# Mutating a nanobody against a Sporosarcina helix-hairpin-helix protein

The target is a helix-hairpin-helix domain-containing protein from Sporosarcina.

Target sequence: MEPEKPSPVVVDVKGAVNFPGVYALTDENRLIDAIEAAGGYLPNADSRLLNHAMKLKDELVIYVPEVGEVLDGFPAETIGLEGESSSREDGTVNINTASEQELMTIPGIGPSKAAAIVQYREEHGPFPSEKDLTKVSGIGQKTFENLESFISVK

Starting nanobody, numbered sequentially along the chain: QVQLVESGGGLVQAGGSLRLSCGASGTIASILVMGWYRQASGKQRELVASILSNGQINYADSVKGRFTISRDNAKNTVYLQMNSLKPEDTAVYYCKALDTAGGRRYRYWGQGTQVTVSS

The two are predicted to dock like this:
């Protein structure tokens, strides 16, 4: 029986916050709530990589980096980057960095479309958003809708 | 909507004590954190103490051991007991509440109460 009240979760907030530590919250709270529970960001915090809207899960580690900090070796889930992944973590292909071969792993993208994508970004620069893929010859709105869950930009 | 009203400020000599109260009006369905901030003349507002809905408490280093925050959930009131006051504690003290009911984030601030610590 699912209760009307939220379930408790415990998260570990680390890094550039006023009060780093372990916080008991609920599964209806989001990452920004954990930051507020930890007293908010320090002035040197770099919140650009944190998904403030991410719902909390038990045992989540939230790491808040400082501006200019190198994040090598941190897993995306450790720093709360649920909406951003490496090109292979969730199966999406980064259309700005992928090779023709990697692009061909996208459903509906064959050699001719992959080549067109690469040529387009070489001629016009990186795609500003996933929807700009529709500007490539052979990729219309309907094709884009079928593949948009498989692609990303950076 | 929630209104916060601070009370208990005033003038006190160094080494003295004051107790601040922050009473909330209106219905509070879910208050994740309540806290006290202070702003001295010409300075930025800083967090002094906070208390979460589950009772977890944080203090700024400058007040640890001297200040105690507490919460009376039946009265929707948060207290700040300030002991061993120093002239550096002189500031306007503000109560803040963060209400996350229904997935929304409403931040409420009181109007502030002046605390002046004379040497």
């Amino acid at each position: 029986m699912e209760p009307e009240k939220p379930s408790p979760v415990v998260v570990d907030v680390k890094g550039a916050v006023n009060f780093p530590g372990v916080y008991a919250l609920t599964d209806e709270n989001r990452l920004i709530d954990a930051i507020e529970a930890a007293g908010g960001y320090l002035p040197n915090a770099d919140s650009r990589l944190l998904n403030h809207a991410m719902k909390l899960k038990d045992e989540l580690v939230i790491y808040v980096p400082e501006v200019g900090e190198v994040l090598d070796g941190f897993p995306a889930e450790t720093i709360g980057l649920e909406g951003e992944s490496s090109s292979r973590e969730d199966g999406t292909v980064n259309i700005n960095t992928a090779s023709e071969q990697e692009l061909m792993t996208i459903p509906g993208i064959g050699p001719s479309k992959a080549a067109a994508i690469v040529q387009y970004r070489e001629e016009h620069g990186p795609f500003p958003s996933e929807k700009d893929l529709t500007k490539v010859s052979g990729i219309g709105q309907k094709t884009f809708e079928n593949l948009e869950s498989f692609i990303s930009v950076k | 909507q929630v209104q916060l009203v601070e009370s208990g400020g005033g003038l006190v000599q160094a080494g003295g004590s004051l107790r601040l109260s922050c009473g909330a009006s209106g219905t509070i369905a879910s208050i994740l954190v309540m806290g006290w901030y202070r702003q001295a003349s010409g300075k930025q507002r800083e967090l002094v103490a906070s208390i979460l809905s589950n009772g977890q408490i944080n203090y700024a280093d400058s007040v640890k051991g001297r200040f105690t925050i507490s919460r009376d959930n039946a009265k929707n009131t948060v207290y700040l007991q300030m002991n061993s006051l120093k002239p550096e504690d002189t500031a306007v003290y503000y109560c803040k509440a963060l209400d996350t009911a229904g997935g929304r984030r409403y931040r409420y601030w009181g109007q502030g109460t002046q605390v002046t610590v004379s040497s």

All structures and outcomes here are computed, not measured in an experiment.

## 1. Leu32 to Pro and Leu98 to Asp

In the starting nanobody, Leu32 in CDR1 rests against target Asp33, and Leu98 in CDR3 against target Glu36. Mutating both is predicted to weaken binding.

The variant has no reliable pose. Proline may distort CDR1, and Asp98 would put a negative charge beside an acidic helix, so either could be responsible.

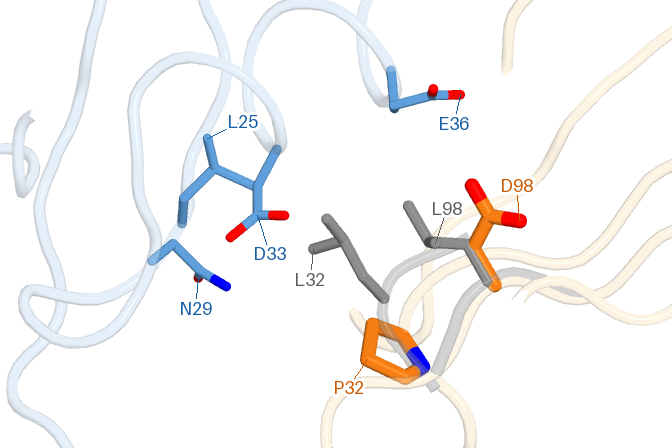
Leu32 to Pro and Leu98 to Asp overlaid on the parent's pose, with old side chains gray, new ones orange, and target Leu25, Asn29, Asp33 and Glu36 blue. In every panel, a dashed line is a polar contact in that particular model; the text follows the consensus of the predictions, so the two can differ.

## 2. Lys96 to Arg and Leu98 to Phe

Both CDR3 residues meet target Glu36, Lys96 through a salt bridge and Leu98 through packing. The variant scores below the parent.

It cannot be placed confidently on the target. Charge and hydrophobicity are preserved, so fit may be the problem, though the two effects cannot be separated.

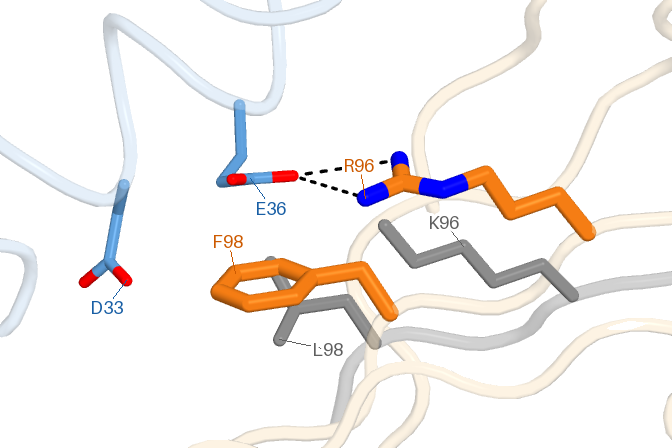
Lys96 to Arg and Leu98 to Phe beside target Asp33 and Glu36.

## 3. Leu32 to Lys

Here the CDR1 leucine lying against target Asp33 changes alone. The nanobody is predicted to bind worse.

Lysine might seem a natural partner for aspartate, but no convincing pose emerges. Leucine's nonpolar packing probably matters more here than an opposite charge.

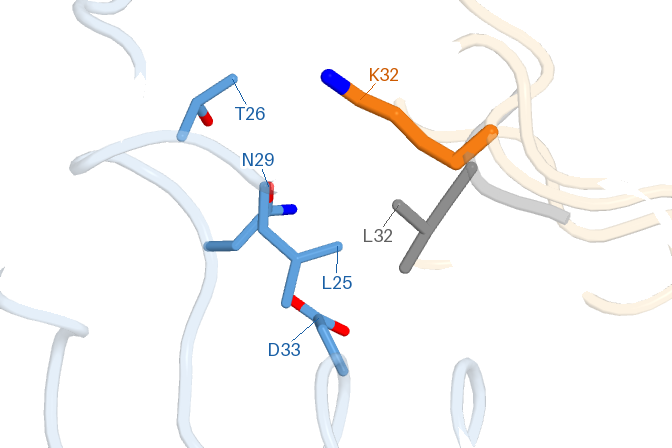
Leu32 to Lys overlaid on the parent's pose, near target Leu25, Thr26, Asn29 and Asp33.

## 4. Ser30 to Asn and Ser50 to His

Ser30 in CDR1 has no stable contact with the target, and Ser50 in CDR2 only grazes target Phe19. This pair scores far above the parent and becomes the new parent.

His50 packs against target Ala37 and hydrogen-bonds to its backbone. Binder Asn58 also gains a bond to that backbone, and binder Leu52 now meets target Tyr23. Asn30 remains uninvolved, so the likelier explanation is that histidine fills a space serine cannot.

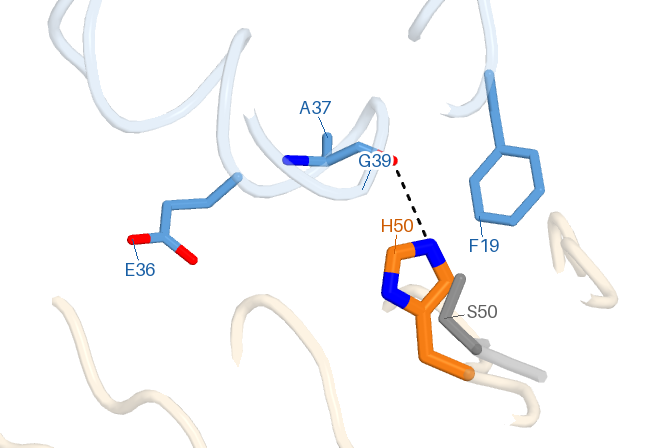
Ser50 to His among target Phe19, Glu36, Ala37 and Gly39.

## 5. Gln56 to Phe and Lys96 to Tyr

Gln56 in CDR2 hydrogen-bonds to the backbone of target Val22 and Ala24 and leans on Tyr23, while binder Lys96 pairs with target Glu36. The mutations are predicted to weaken binding.

Phe56 keeps the Tyr23 packing but loses the hydrogen bonds, and Tyr96 makes no lasting contact. Either loss of polar pairing could explain the result.

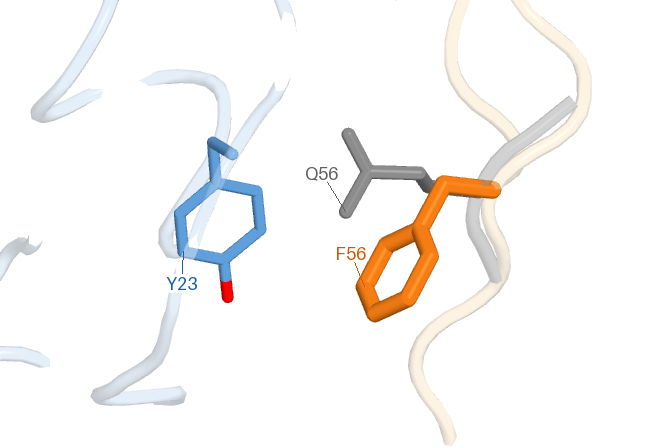
Gln56 to Phe beside target Tyr23, with the parent overlaid on the variant's pose.

## 6. Leu52 to Phe and Leu98 to Val

Leu52 in CDR2 sits against target Tyr23 and Ala37, and binder Leu98 against target Glu36. With both replaced, the nanobody is predicted to bind far worse.

There is no dependable pose to inspect. Phenylalanine may crowd a snug site, or the shorter valine may fail to reach the helix.

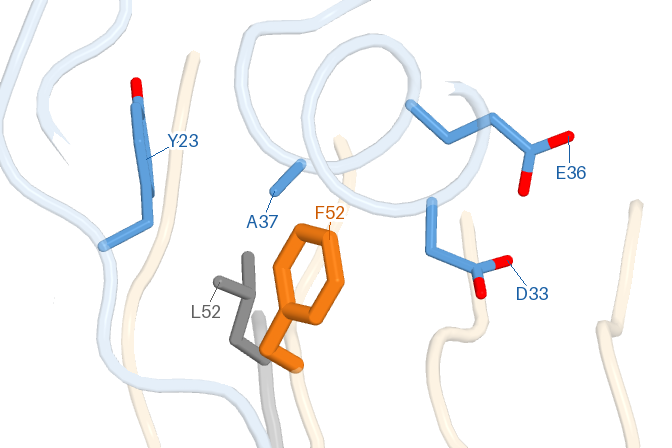
Leu52 to Phe with target Tyr23, Asp33, Glu36 and Ala37.

## 7. Tyr59 to Phe and Arg105 to Pro

Tyr59 in CDR2 just brushes target Phe19, whereas Arg105 in CDR3 lies along target Ile32 and forms a salt bridge with Asp33. The variant scores far below the parent.

Its placement is uncertain. Proline is the stronger suspect, since it removes the charge and constrains the loop, while Phe59 lacks only a hydroxyl.

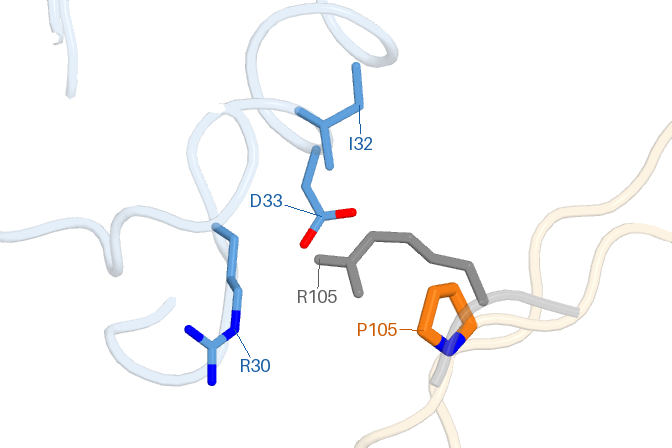
Arg105 to Pro overlaid on the parent's pose, near target Arg30, Ile32 and Asp33.

## 8. His50 to Ser and Ile57 to Thr

Binder His50, which engages target Ala37, reverts to serine, and Ile57, a CDR2 residue without a steady partner, becomes threonine. This is predicted to weaken binding.

Ser50 merely skims target Phe19, and Thr57 finds no partner. Binder Leu52 loses target Tyr23, and binder Asn58 its bond to target Ala37. Because Asn30 is still present, this reversal points to His50 as the source of the earlier gain.

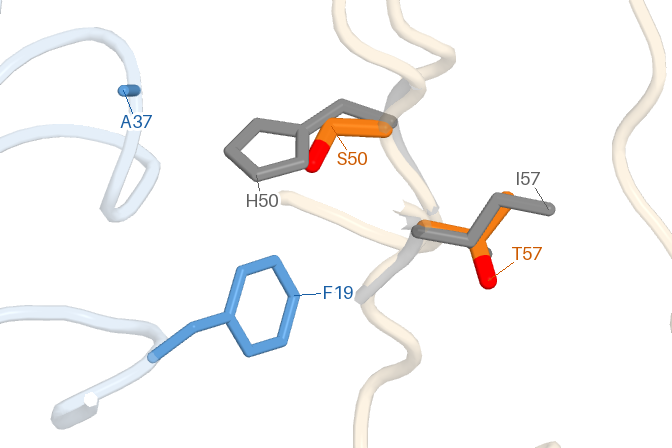
His50 to Ser and Ile57 to Thr with target Phe19 and Ala37, the parent overlaid on the variant's pose.

## 9. Thr100 to Asp

Thr100 in CDR3 makes glancing contact with target Asn29 and Asp33. Aspartate here is predicted to weaken binding greatly.

No trustworthy pose results, but repulsion from target Asp33 is a plausible cause. Even a peripheral position can be sensitive to charge.

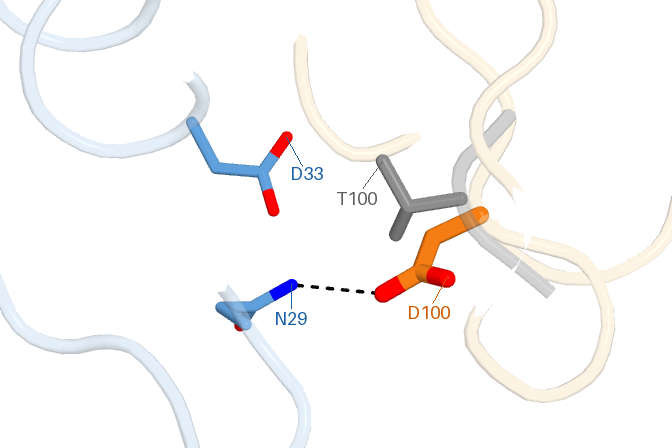
Thr100 to Asp near target Asn29 and Asp33.

## 10. Asn54 to Phe and Arg107 to Lys

In the parent, Asn54 in CDR2 hardly reaches target Ala24, and Arg107 in CDR3 forms a salt bridge with target Glu36. The variant is predicted to bind better, and both mutations carry forward.

Phe54 spreads over target Ala24, Leu25 and Thr26, while Lys107 has no consistent contact in this model. The ring's coverage of the strand probably drives the gain, although neither mutation is tested alone.

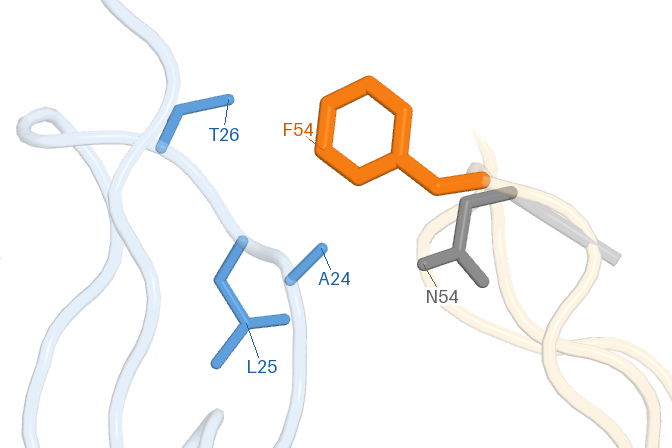
Asn54 to Phe beside target Ala24, Leu25 and Thr26.

## 11. Arg105 to Phe

Binder Arg105 now forms salt bridges with target Asp33 and Glu36 and touches Ile32. The phenylalanine variant scores far below the parent.

It settles into no clear pose. A ring could pack against isoleucine but cannot pair with carboxylates, so this result, like the proline variant, suggests that the positive charge matters.

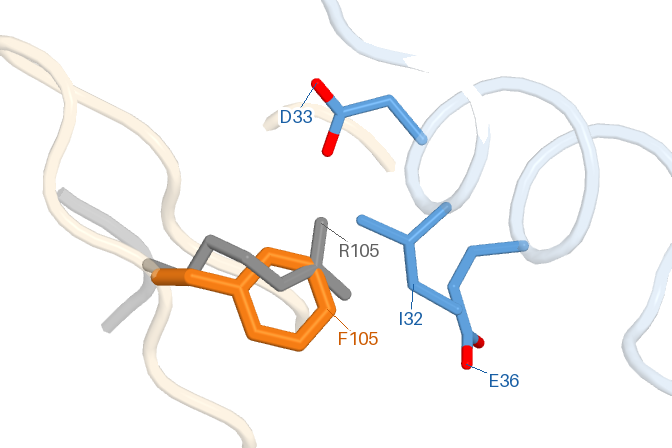
Arg105 to Phe with target Ile32, Asp33 and Glu36.

## 12. Thr100 to Arg

Binder Thr100, at the fringe of target Asn29 and Asp33, takes a positive side chain this time. The result is predicted to bind worse.

Arg100 packs against target Asp33 and forms a salt bridge with it, but also approaches target Arg30. That repulsion, or the cost of confining a long side chain, may outweigh the new pairing.

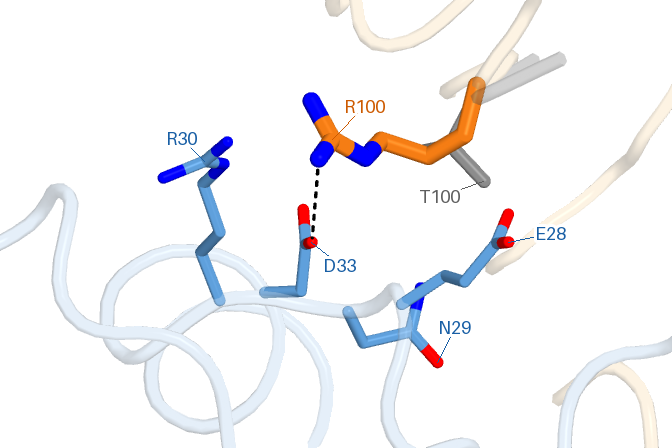
Thr100 to Arg near target Glu28, Asn29, Arg30 and Asp33.

## 13. Leu98 to Tyr

Leu98 in CDR3 offers target Glu36 only nonpolar packing. Tyrosine is predicted to strengthen binding, and this variant becomes the parent.

Tyr98 lies against target Asp33 and Glu36 and hydrogen-bonds to Asp33. A ring with a hydroxyl donor likely suits this acidic surface. The earlier Phe98 lacks that donor, but it comes with Arg96, so the comparison is imperfect.

Elsewhere, binder Leu32 gains packing with target Leu25, and binder Val33 with target Glu36. Binder Asn58 loses its bond to target Ala37, and binder Arg105 leaves target Ile32 and nears the like-charged Arg30.

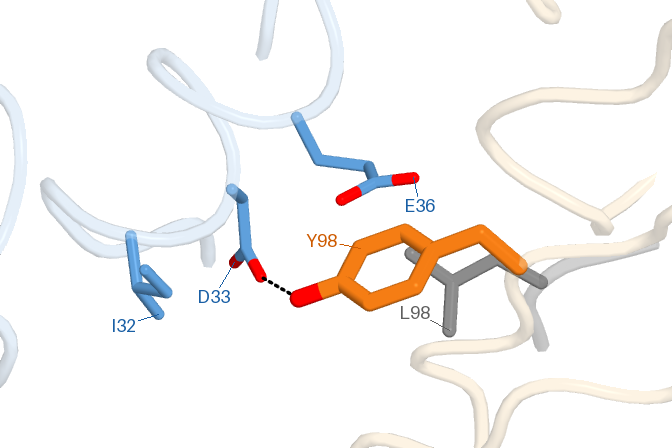
Leu98 to Tyr beside target Ile32, Asp33 and Glu36.

## 14. Ile57 to Thr

Binder Ile57, which has no regular contact with the target, now changes alone. The variant scores level with the parent and is not kept.

Thr57 is equally disengaged. This supports the reading that losing His50 is what hurts variant 8.

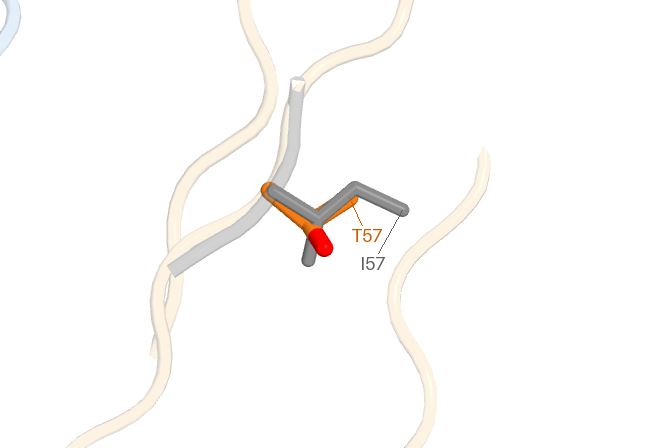
Ile57 to Thr, with no target residue near enough to draw.

## 15. Ile57 to Thr and Tyr106 to Asp

Neither Ile57 in CDR2 nor Tyr106 in CDR3 consistently touches the target. Predicted binding is essentially unchanged, so the parent stays.

The new side chains also lack steady partners. Binder Asn58 regains its bond to target Ala37, while binder Val33 and Leu52 lose packing with target Glu36 and Tyr23, respectively. These shifts may cancel out or simply matter little.

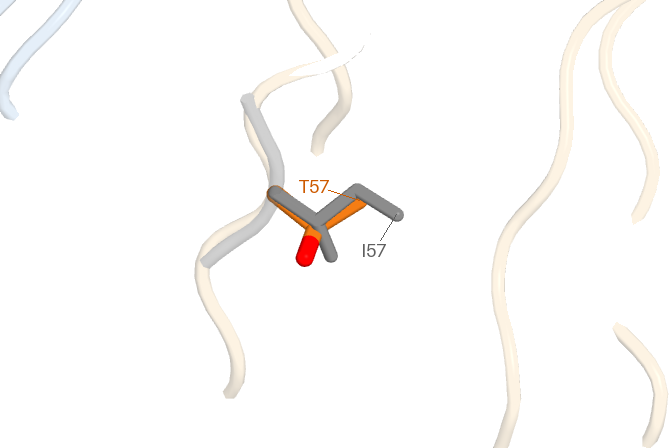
Ile57 to Thr, with no target residue within drawing range.

## 16. Thr100 to Val

Binder Thr100, lightly touching target Asn29 and Asp33, trades its hydroxyl for a methyl group. The variant is predicted to bind about as well as the parent, which is retained.

Val100 just grazes target Asp33. Taken with the aspartate and arginine results, this suggests that a small, uncharged residue fits and the hydroxyl is dispensable.

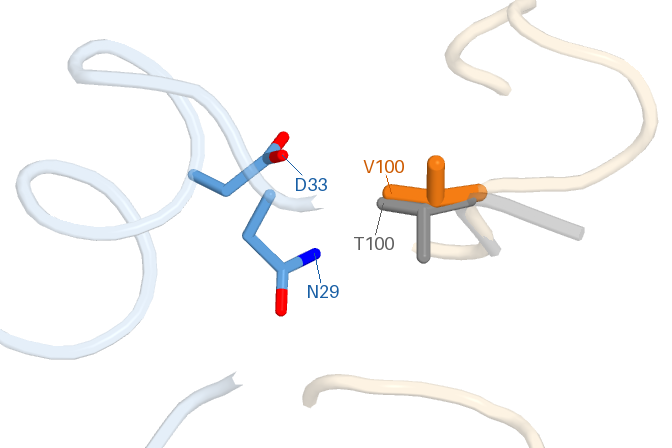
Thr100 to Val near target Asn29 and Asp33.

## What the predictions favor

The best design is variant 13, carrying Ser30 to Asn, Ser50 to His, Asn54 to Phe, Leu98 to Tyr and Arg107 to Lys. It scores far above the start, with moderate confidence in its modelled interface.

Final sequence: QVQLVESGGGLVQAGGSLRLSCGASGTIANILVMGWYRQASGKQRELVAHILSFGQINYADSVKGRFTISRDNAKNTVYLQMNSLKPEDTAVYYCKAYDTAGGRRYKYWGQGTQVTVSS

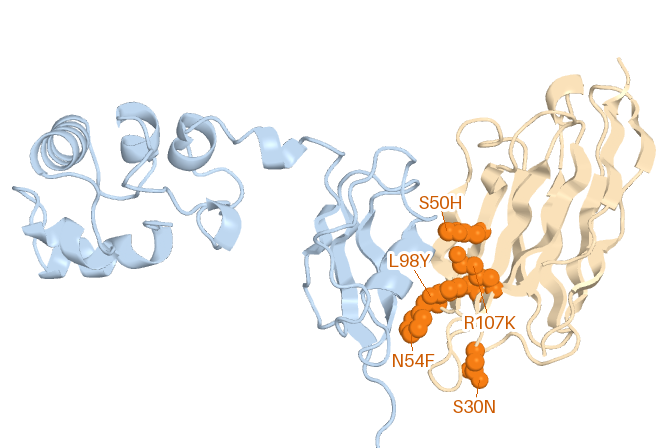
The final complex, with the target pale blue, the binder pale orange and the mutated side chains as orange spheres.

Against the target's acidic Asp33 and Glu36, the predictions favor positive charges and a hydrogen-bonding ring from CDR3: Arg105 most clearly, along with Lys96 and Tyr98. Binder Lys107 also pairs with Glu36 in the final model. Nearby, binder Leu32 and Val33 provide nonpolar packing.

Across the target's strand and helix end, they favor a mix of packing and hydrogen bonds from CDR2. His50 and Gln56 bond to the target backbone, Asn58 bonds to target Tyr23, and Leu52 and Phe54 supply hydrophobic surface. Framework Leu47 covers target Phe19 and Gly39.

On the binder, the predictions argue against lysine at 32, aspartate or arginine at 100, and losing Arg105. Paired mutations also caution against shrinking His50, enlarging Leu52, or replacing Gln56 and Lys96 with aromatics. Positions 57 and 106 tolerate the mutations tried, with no predicted gain.